The nanobody covered a surface made of an extended stretch near the target's N-terminus, the loop that follows it, and the helices alongside. The target was a DUF4219 domain-containing protein from the rust fungus Puccinia striiformis, possibly represented by just one domain.

Target sequence: MADYEAQTGKTNIPLLMETNFLQWSLRMLAYLRHLALSKYVLEPPLLGLAGAAAAAVATKHAEVVHILMNHIHETVFKTVVTPDIAEDPHAIWESIQSRFASASVNNKGRVWLRFM

Starting nanobody sequence: QVQLQESGGGLVQAGGSLRLSCAASGSISSINSMGWYRQAPGKQRELVAAISSSGITIYANSVKGRFTISRDNAANTVYLQMNSLKPEDTAVYYCNVNIYGPGDTVEYYWGQGTQVTVSS

A model of the two together, with the target as the first chain:
Amino acid sequence: MADYEAQTGKTNIPLLMETNFLQWSLRMLAYLRHLALSKYVLEPPLLGLAGAAAAAVATKHAEVVHILMNHIHETVFKTVVTPDIAEDPHAIWESIQSRFASASVNNKGRVWLRFM
Amino acid sequence: QVQLQESGGGLVQAGGSLRLSCAASGSISSINSMGWYRQAPGKQRELVAAISSSGITIYANSVKGRFTISRDNAANTVYLQMNSLKPEDTAVYYCNVNIYGPGDTVEYYWGQGTQVTVSS
């Protein structure tokens, strides 16, 4: 990851479109795991933090939201992110899952992935 | 090829203001998000603010209420208005621009950085 912080490049994560949710989800999670950021989308925000600890977590939340923003096509982004959740990467992640898991349920066999 | 032109950095006293600009030019198909990161000496680069093509903004907690990000989509330009500057805001500020690439790829571009120094 350090190789990309100050350099122009590409990621191997496609833009999230209506047709590529599973590929996008797997590659996005792998990317976030590589950065040690996956917990911020997989787990609800910790409550009761104060001071420097709260500020550090807020910084990580903003970073994760920007990574997500960069990999979601505008036409999808408008349907899954609203100003009220724009600072909560877990809420955004759940909104994305809900948006596409409903489509997956309609296409059979995908509901069980939400309970694993 | 995409080129980023940053401007607006400099030295300012605490409590003062600066406005950063970053204009993207070249072979640009469509810009997705634009934003600003900063890196202070001895620290890791961190997000300051970002704005989506539809205008959704995010801010680092440390700059909320003091910094405002905006963009001019027609000019492919992002701005960062920085008010009530503190010595803790001293850093190199980097423009970040994300563009839709061929085949649903994401291409990202970084500026060379502009120094902001806030004296007490």
């Amino acid at each position: 990851m350090a190789d990309y912080e100050a350099q122009t490049g590409k990621t191997n994560i496609p833009l999230l479109m209506e047709t590529n949710f599973l590929q996008w989800s797997l590659r996005m999670l792998a990317y976030l795991r590589h950065l040690a950021l996956s917990k911020y989308v997989l787990e609800p925000p910790l409550l009761g933090l104060a001071g420097a600890a709260a500020a550090a977590v807020a910084t990580k939340h903003a970073e994760v939201v920007h990574i997500l923003m960069n990999h979601i096509h505008e036409t999808v982004f408008k349907t899954v992110v609203t100003p009220d959740i724009a600072e909560d990467p877990h809420a955004i992640w759940e909104s994305i899952q809900s948006r596409f898991a409903s489509a997956s349920v309609n296409n059979k066999g995908r509901v069980w992935l939400r309970f694993m | 090829q995409v080129q980023l032109q940053e401007s607006g950095g400099g030295l300012v006293q605490a409590g003062g203001s600066l406005r950063l600009s970053c204009a993207a030019s070249g072979s640009i198909s469509s810009i997705n998000s634009m934003g600003w990161y900063r890196q202070a000496p001895g620290k890791q680069r961190e997000l300051v603010a970002a704005i989506s093509s539809s205008g959704i903004t995010i801010y680092a907690n440390s700059v909320k209420g003091r910094f405002t990000i905006s963009r001019d989509n027609a000019a492919n330009t992002v701005y960062l208005q920085m008010n009530s500057l503190k010595p803790e805001d001293t850093a190199v500020y980097y423009c970040n621009v994300n563009i839709y690439g061929p085949g649903d790829t994401v291409e990202y571009y970084w500026g060379q950085g502009t120094q902001v120094t806030v004296s007490s």

Nothing was measured in the laboratory: every structure and outcome described here came from a predictive model. Residues are numbered sequentially along each chain, without an antibody numbering scheme.

In the starting complex, the binder's CDR3 ran along target residues Gly9 to Leu15, pairing backbone with backbone. CDR1, CDR2 and part of the framework lay against the target helix bearing His66, Met69 and Asn70, with CDR2 also reaching Glu74 and Phe77. This design was the first lead, and each mutant was built on the current lead and compared with it.

The first mutant, p.Ser33Asp with p.Tyr108Arg, was strongly disfavored by the calculation. In the lead, Ser33 of CDR1 hydrogen-bonded to target Asn70, while Tyr108 of CDR3 lay across target Tyr4 and Thr8 to Thr11. Both edits put charge into the interface, but the mutant could not be placed reliably, leaving the cause unresolved.

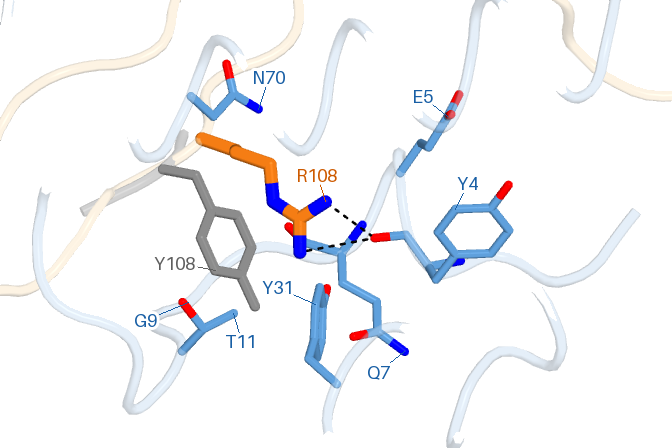
The p.Tyr108Arg site near target Tyr4, Gly9 and Thr11, with the old side chain gray, the new one orange and target residues blue. Dashes in these pictures mark polar contacts in a single prediction; some don't hold up in repeat predictions, and the text doesn't count them.

For p.Asn32Tyr with p.Asn98Tyr, the predicted effect was negative. In CDR1, Asn32 had hydrogen-bonded to the backbone of target Met69 and Asn70; tyrosine kept the Asn70 bond and leaned on target Leu15. In CDR3, Tyr98 still touched target Asn70 but lacked asparagine's hydrogen bond. Binder Tyr100 also lost target His73 and Glu74, suggesting that the added bulk disturbed its neighbors.

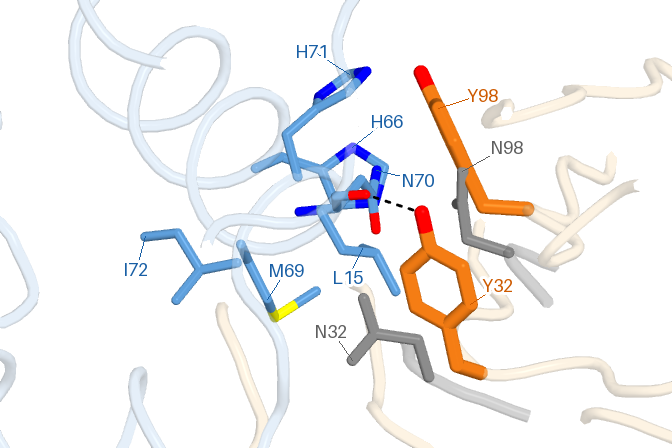
Edits p.Asn32Tyr and p.Asn98Tyr beside target Leu15, Met69 and Asn70.

Combining p.Asn32Tyr with p.Ser53Lys was disfavored. Binder Tyr32 now touched only target Leu15. In CDR2, Lys53 rested against target Glu74 without forming a salt bridge, and the serine's hydrogen bond was gone. Placing opposite charges close together did not guarantee that they would pair.

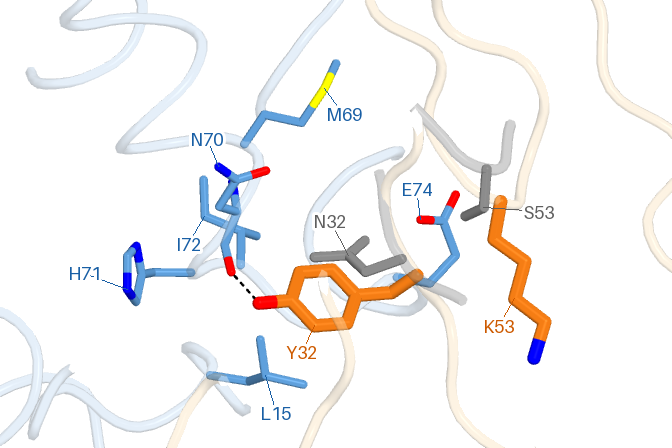
Edits p.Asn32Tyr and p.Ser53Lys with target Leu15, Asn70 and Glu74.

The pair p.Asn32Glu and p.Ile58Tyr had a strongly negative predicted effect. Ile58 of CDR2 had nestled against target Val65, His66, Met69 and Ala86, a largely nonpolar patch. No dependable complex emerged. A ring may have fitted that patch poorly, and glutamate at binder position 32 could not donate hydrogen bonds to backbone carbonyls as asparagine could.

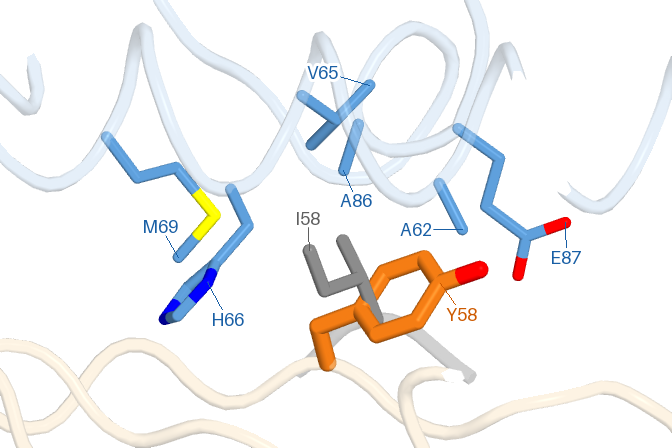
The p.Ile58Tyr site among target Val65, His66, Met69 and Ala86.

The calculation weighed heavily against p.Ser54Trp with p.Tyr108Asn. Ser54 of CDR2 had only grazed target Glu74, Phe77 and Lys78. Tryptophan pressed against them, but its neighbors Ser52 and Ser53 lost target Phe77 and Glu74, respectively. Binder Asn108 kept the backbone pairing with target Gly9 and bonded to Tyr4, yet covered far less surface than the ring had.

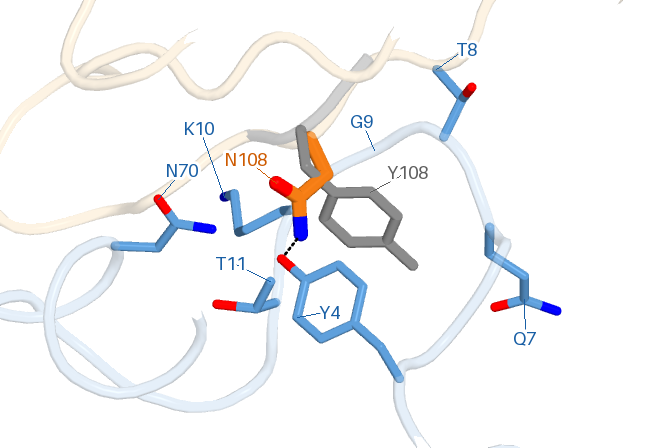
Edit p.Tyr108Asn beside target Tyr4 and Gly9 to Thr11.

A mutant carrying p.Ser33Asp and p.Asp104Ala was strongly disfavored, and its placement was uncertain. Asp104 of CDR3 had bonded to target Leu15 through its backbone, which alanine could in principle also do. Suspicion therefore fell on burying an aspartate at binder position 33 against target Met69, although that edit was never tested alone.

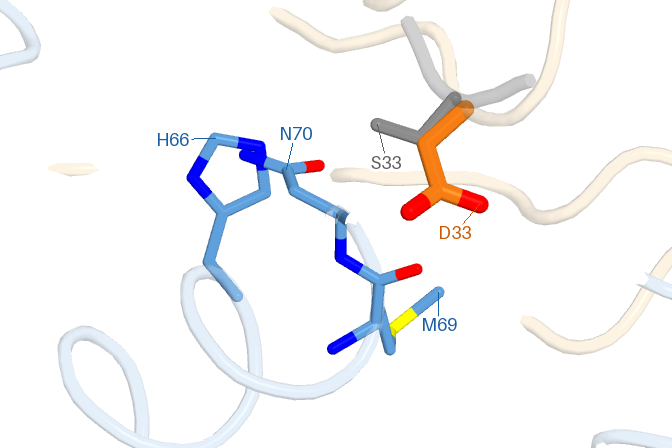
The p.Ser33Asp site facing target His66, Met69 and Asn70.

With p.Ser52Leu and p.Tyr108Gln, the prediction was essentially unchanged, and the lead stayed. Leu52 of CDR2 kept the serine's contact with target Met69 but lost Phe77. Binder Gln108 retained only the backbone pairing with target Gly9. New contacts, from binder Ser33, Gln44 and Glu46 to target His66, Lys60 and Thr59 respectively, may have compensated. A ring at position 108 was thus not indispensable in every setting.

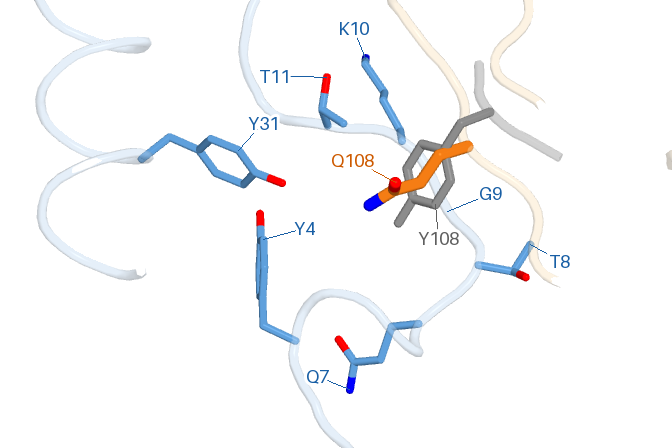
Edit p.Tyr108Gln alongside target Thr8 to Thr11.

The predicted effect of p.Tyr100Glu with p.Val106Glu was negative. Both original CDR3 side chains had packed against target Leu15, and Val106 also touched target His71. The nanobody adopted a different pose, in which its Glu100 had no stable partner and its Glu106 formed a salt bridge with target Arg27. Charges probably suited the Leu15 patch poorly, and the new salt bridge did not make up the loss.

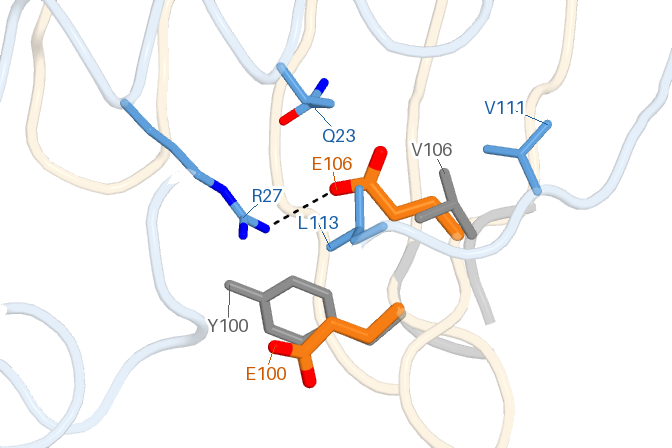
Edits p.Val106Glu and p.Tyr100Glu with target Arg27, Val111 and Leu113, the old binder overlaid on the new pose.

The calculation disfavored p.Ile58Trp with p.Glu107His. In CDR3, His107 touched target Lys10 just as glutamate had. Binder Trp58, however, kept target Val65 while trading His66, Met69 and Ala86 for Ala62 and Glu87. Binder Ser33 and Ser52 also lost target Met69, suggesting that the large indole loosened the fit along the helix.

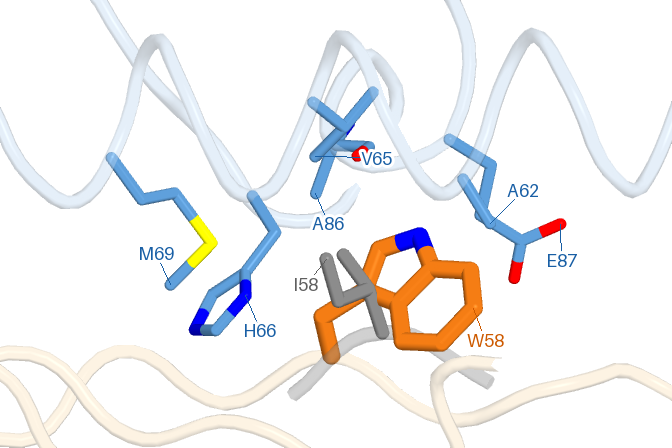
Edit p.Ile58Trp among target Ala62, Val65, Met69 and Glu87.

Introducing p.Asn32Val and p.Asn98Lys gave a large negative predicted effect, with no trustworthy pose. Both binder asparagines had hydrogen-bonded to target Asn70. Valine could not do so through its side chain, and lysine brought extra length and a charge to a neutral polar site. Either edit could have been responsible.

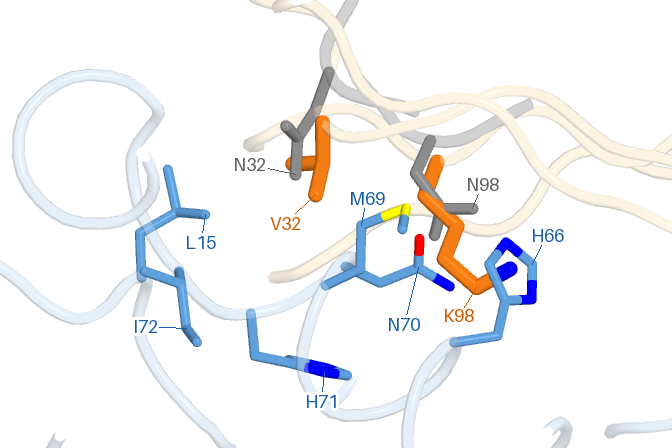
Edits p.Asn32Val and p.Asn98Lys near target Met69 and Asn70, the mutant overlaid on the lead's pose.

The mutant with p.Asn32Tyr and p.Thr57Glu was heavily disfavored. Thr57 of CDR2 had only brushed target Ala86, so there was little direct contact to lose. Glutamate there might have been repelled by nearby target Glu87, and binder Tyr32 might have crowded the helix, but the model settled on no convincing complex that could show this.

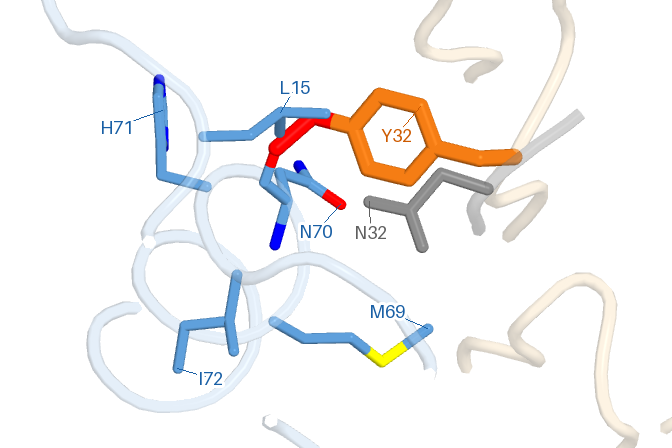
The p.Asn32Tyr site near target Leu15, Met69 and Asn70.

Together, p.Thr105Asp and p.Val106Thr were neutral in the calculation and were not kept. Thr105 of CDR3 had scarcely reached target Leu15, whereas aspartate formed a salt bridge with target Lys10. Binder Thr106 retained target Leu15 but lost His71 and the backbone pairing with Thr11. Binder Tyr108 also slipped off target Tyr4 and Thr8, so gains and losses apparently canceled.

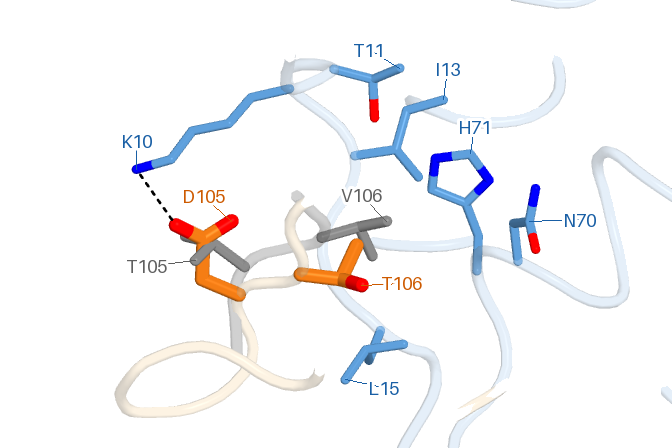
Edits p.Val106Thr and p.Thr105Asp with target Lys10, Thr11, Leu15 and His71.

For p.Ile56Phe with p.Tyr108Glu, the predicted effect was sharply negative, and the binding mode was left undetermined. Ile56 of CDR2 had packed against target Phe77 and Pro83, where a rigid ring may have been harder to accommodate. Glutamate at binder position 108 replaced a broad aromatic face with a charge, which plausibly added to the cost.

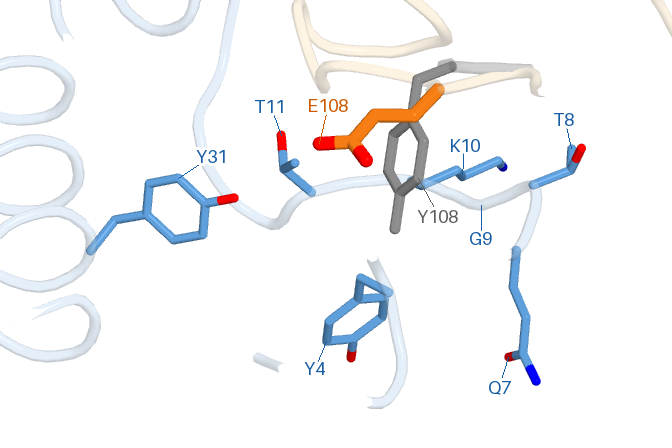
Edit p.Tyr108Glu near target Tyr4 and Thr8 to Thr11, the mutant overlaid on the lead's pose.

The combination of p.Val106Thr and p.Tyr108Trp was favored by the calculation. Binder Thr106 packed on target Leu15 and His71 as valine had, and gained a hydrogen bond to the backbone of target Asn70, though its pairing with Thr11 lapsed. Binder Trp108 covered target Gly9 to Thr11 and kept the Gly9 pairing, while binder Trp110 gained a backbone bond with target Gln7. These gains seemingly outweighed the bonds that binder Asn32 and Asn98 lost to target Asn70. Threonine adds a hydroxyl to valine's shape and tryptophan offers a wider face than tyrosine, but neither could be credited alone. Both entered the current lead.

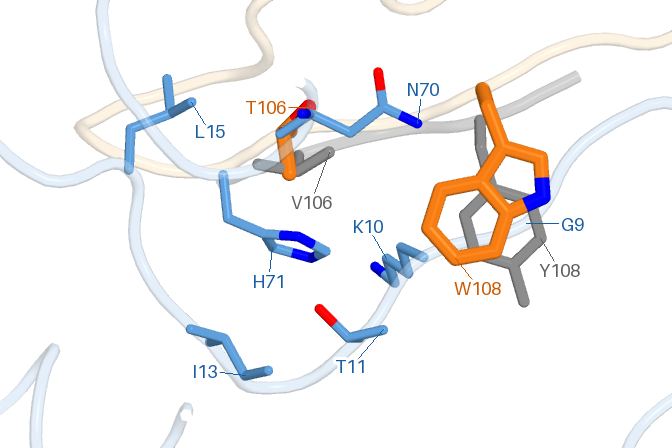
Edits p.Tyr108Trp and p.Val106Thr with target Gly9 to Thr11, Leu15, Asn70 and His71.

On that background, p.Thr106Glu with p.Trp108Gln was strongly disfavored. The pose changed: binder Glu106 left target Leu15, Asn70 and His71 for Gln23, and binder Gln108 made no lasting contact. Since glutamine at 108 had been tolerated earlier, and both mutants with glutamate at 106 had changed pose, that charge was the likelier cause.

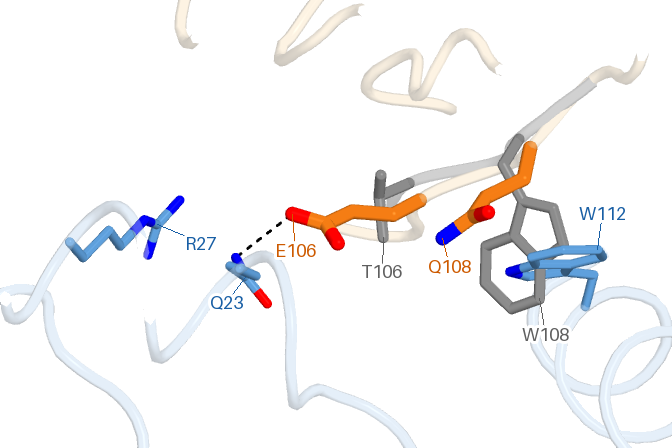
Edits p.Trp108Gln and p.Thr106Glu with target Gln23, Arg27 and Trp112, the old binder overlaid on the new pose.

Pairing p.Asp104Gly with p.Trp108Tyr produced a negative predicted effect. Binder Gly104 preserved the backbone bond to target Leu15, and the restored Tyr108 covered target Gln7 to Lys10 but missed Thr11. Binder Thr106 switched its hydrogen bond from target Asn70 to Thr11, and binder Trp110 lost its backbone bond with target Gln7. Either the smaller ring or glycine's flexibility could have unsettled CDR3.

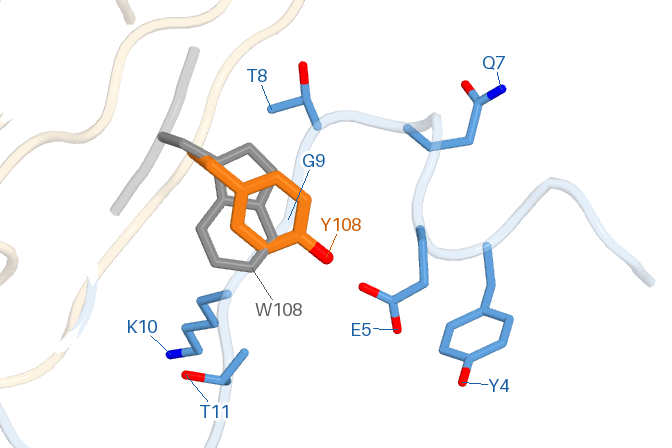
Edit p.Trp108Tyr along target Gln7 to Thr11.

For p.Asn32Leu with p.Ser53Tyr, the predicted effect was positive. Binder Leu32 gave up a hydrogen bond to the backbone of target Met69 and packed against target Leu15 and Asn70. Binder Tyr53 lost the serine's bond to target Glu74 and hardly touched it, but the pose shifted and binder Ser52 and Ser54 engaged Glu74 instead. Leucine may have offered nonpolar reach that valine lacked, without tyrosine's bulk or glutamate's charge, although the paired edits prevented a firm assignment. Both were carried into the current lead.

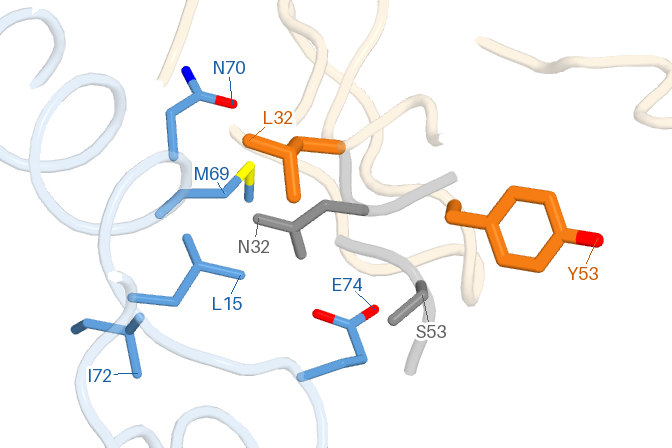
Edits p.Asn32Leu and p.Ser53Tyr with target Leu15, Asn70 and Glu74.

The mutant bearing p.Ser54Phe and p.Ile58Thr was markedly disfavored and had no reliable pose. Binder Ser54 had by now been hydrogen-bonding to target Glu74 through both backbone and side chain, and phenylalanine removed its hydroxyl. Threonine at binder position 58 offered less nonpolar surface to target Val65, His66 and Met69. Either loss might have weakened the hold of CDR2.

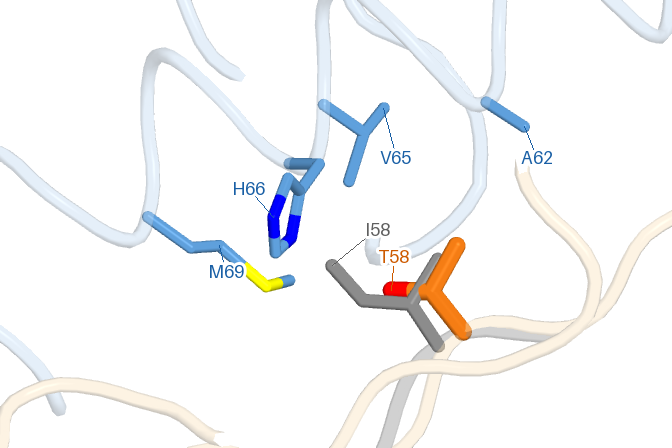
The p.Ile58Thr site facing target Ala62, Val65, His66 and Met69.

The best design overall carried p.Asn32Leu, p.Ser53Tyr, p.Val106Thr and p.Tyr108Trp. It was favored over the starting nanobody, and its interface was predicted with confidence.

Final nanobody sequence: QVQLQESGGGLVQAGGSLRLSCAASGSISSILSMGWYRQAPGKQRELVAAISYSGITIYANSVKGRFTISRDNAANTVYLQMNSLKPEDTAVYYCNVNIYGPGDTTEWYWGQGTQVTVSS

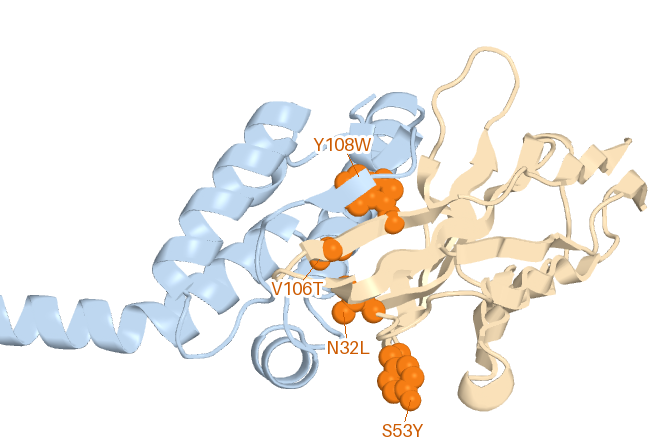
The whole final complex, with the target pale blue, the binder pale orange and side chains that differ from the start as orange spheres.

Along the target's N-terminal stretch, the predictions favored a CDR3 that paired its backbone with target Gly9 and Thr11. They leaned toward a broad aromatic at binder position 108, tryptophan in the best design, and a compact, uncharged residue at 106, where threonine could both pack on target His71 and bond to the backbone of target Asn70. Target Leu15 was best served by uncharged packing partners, namely binder Leu32 and Tyr100.

Along the helices, the predictions favored small polar side chains at binder positions 33 and 98 facing target Asn70, serines at 52 and 54 facing target Glu74, and isoleucines at 56 and 58 over target Met69, Phe77 and Val65. The framework contributed too, with binder Tyr37 and Leu47 against target His66 and binder Trp110 against target Glu5 to Gln7.

The changes to avoid, by the same calculations, were charges at binder positions 32, 33, 98, 100, 106 and 108, rings at 32, 54, 56, 58 and 98, and smaller substitutes such as valine at 32 or threonine at 58. Because every edit came with a partner, these preferences were inferences, best supported where they recurred. New salt bridges never accompanied a predicted gain; the favored mutants instead used uncharged side chains that fitted the surface while keeping CDR3 paired with the target's backbone.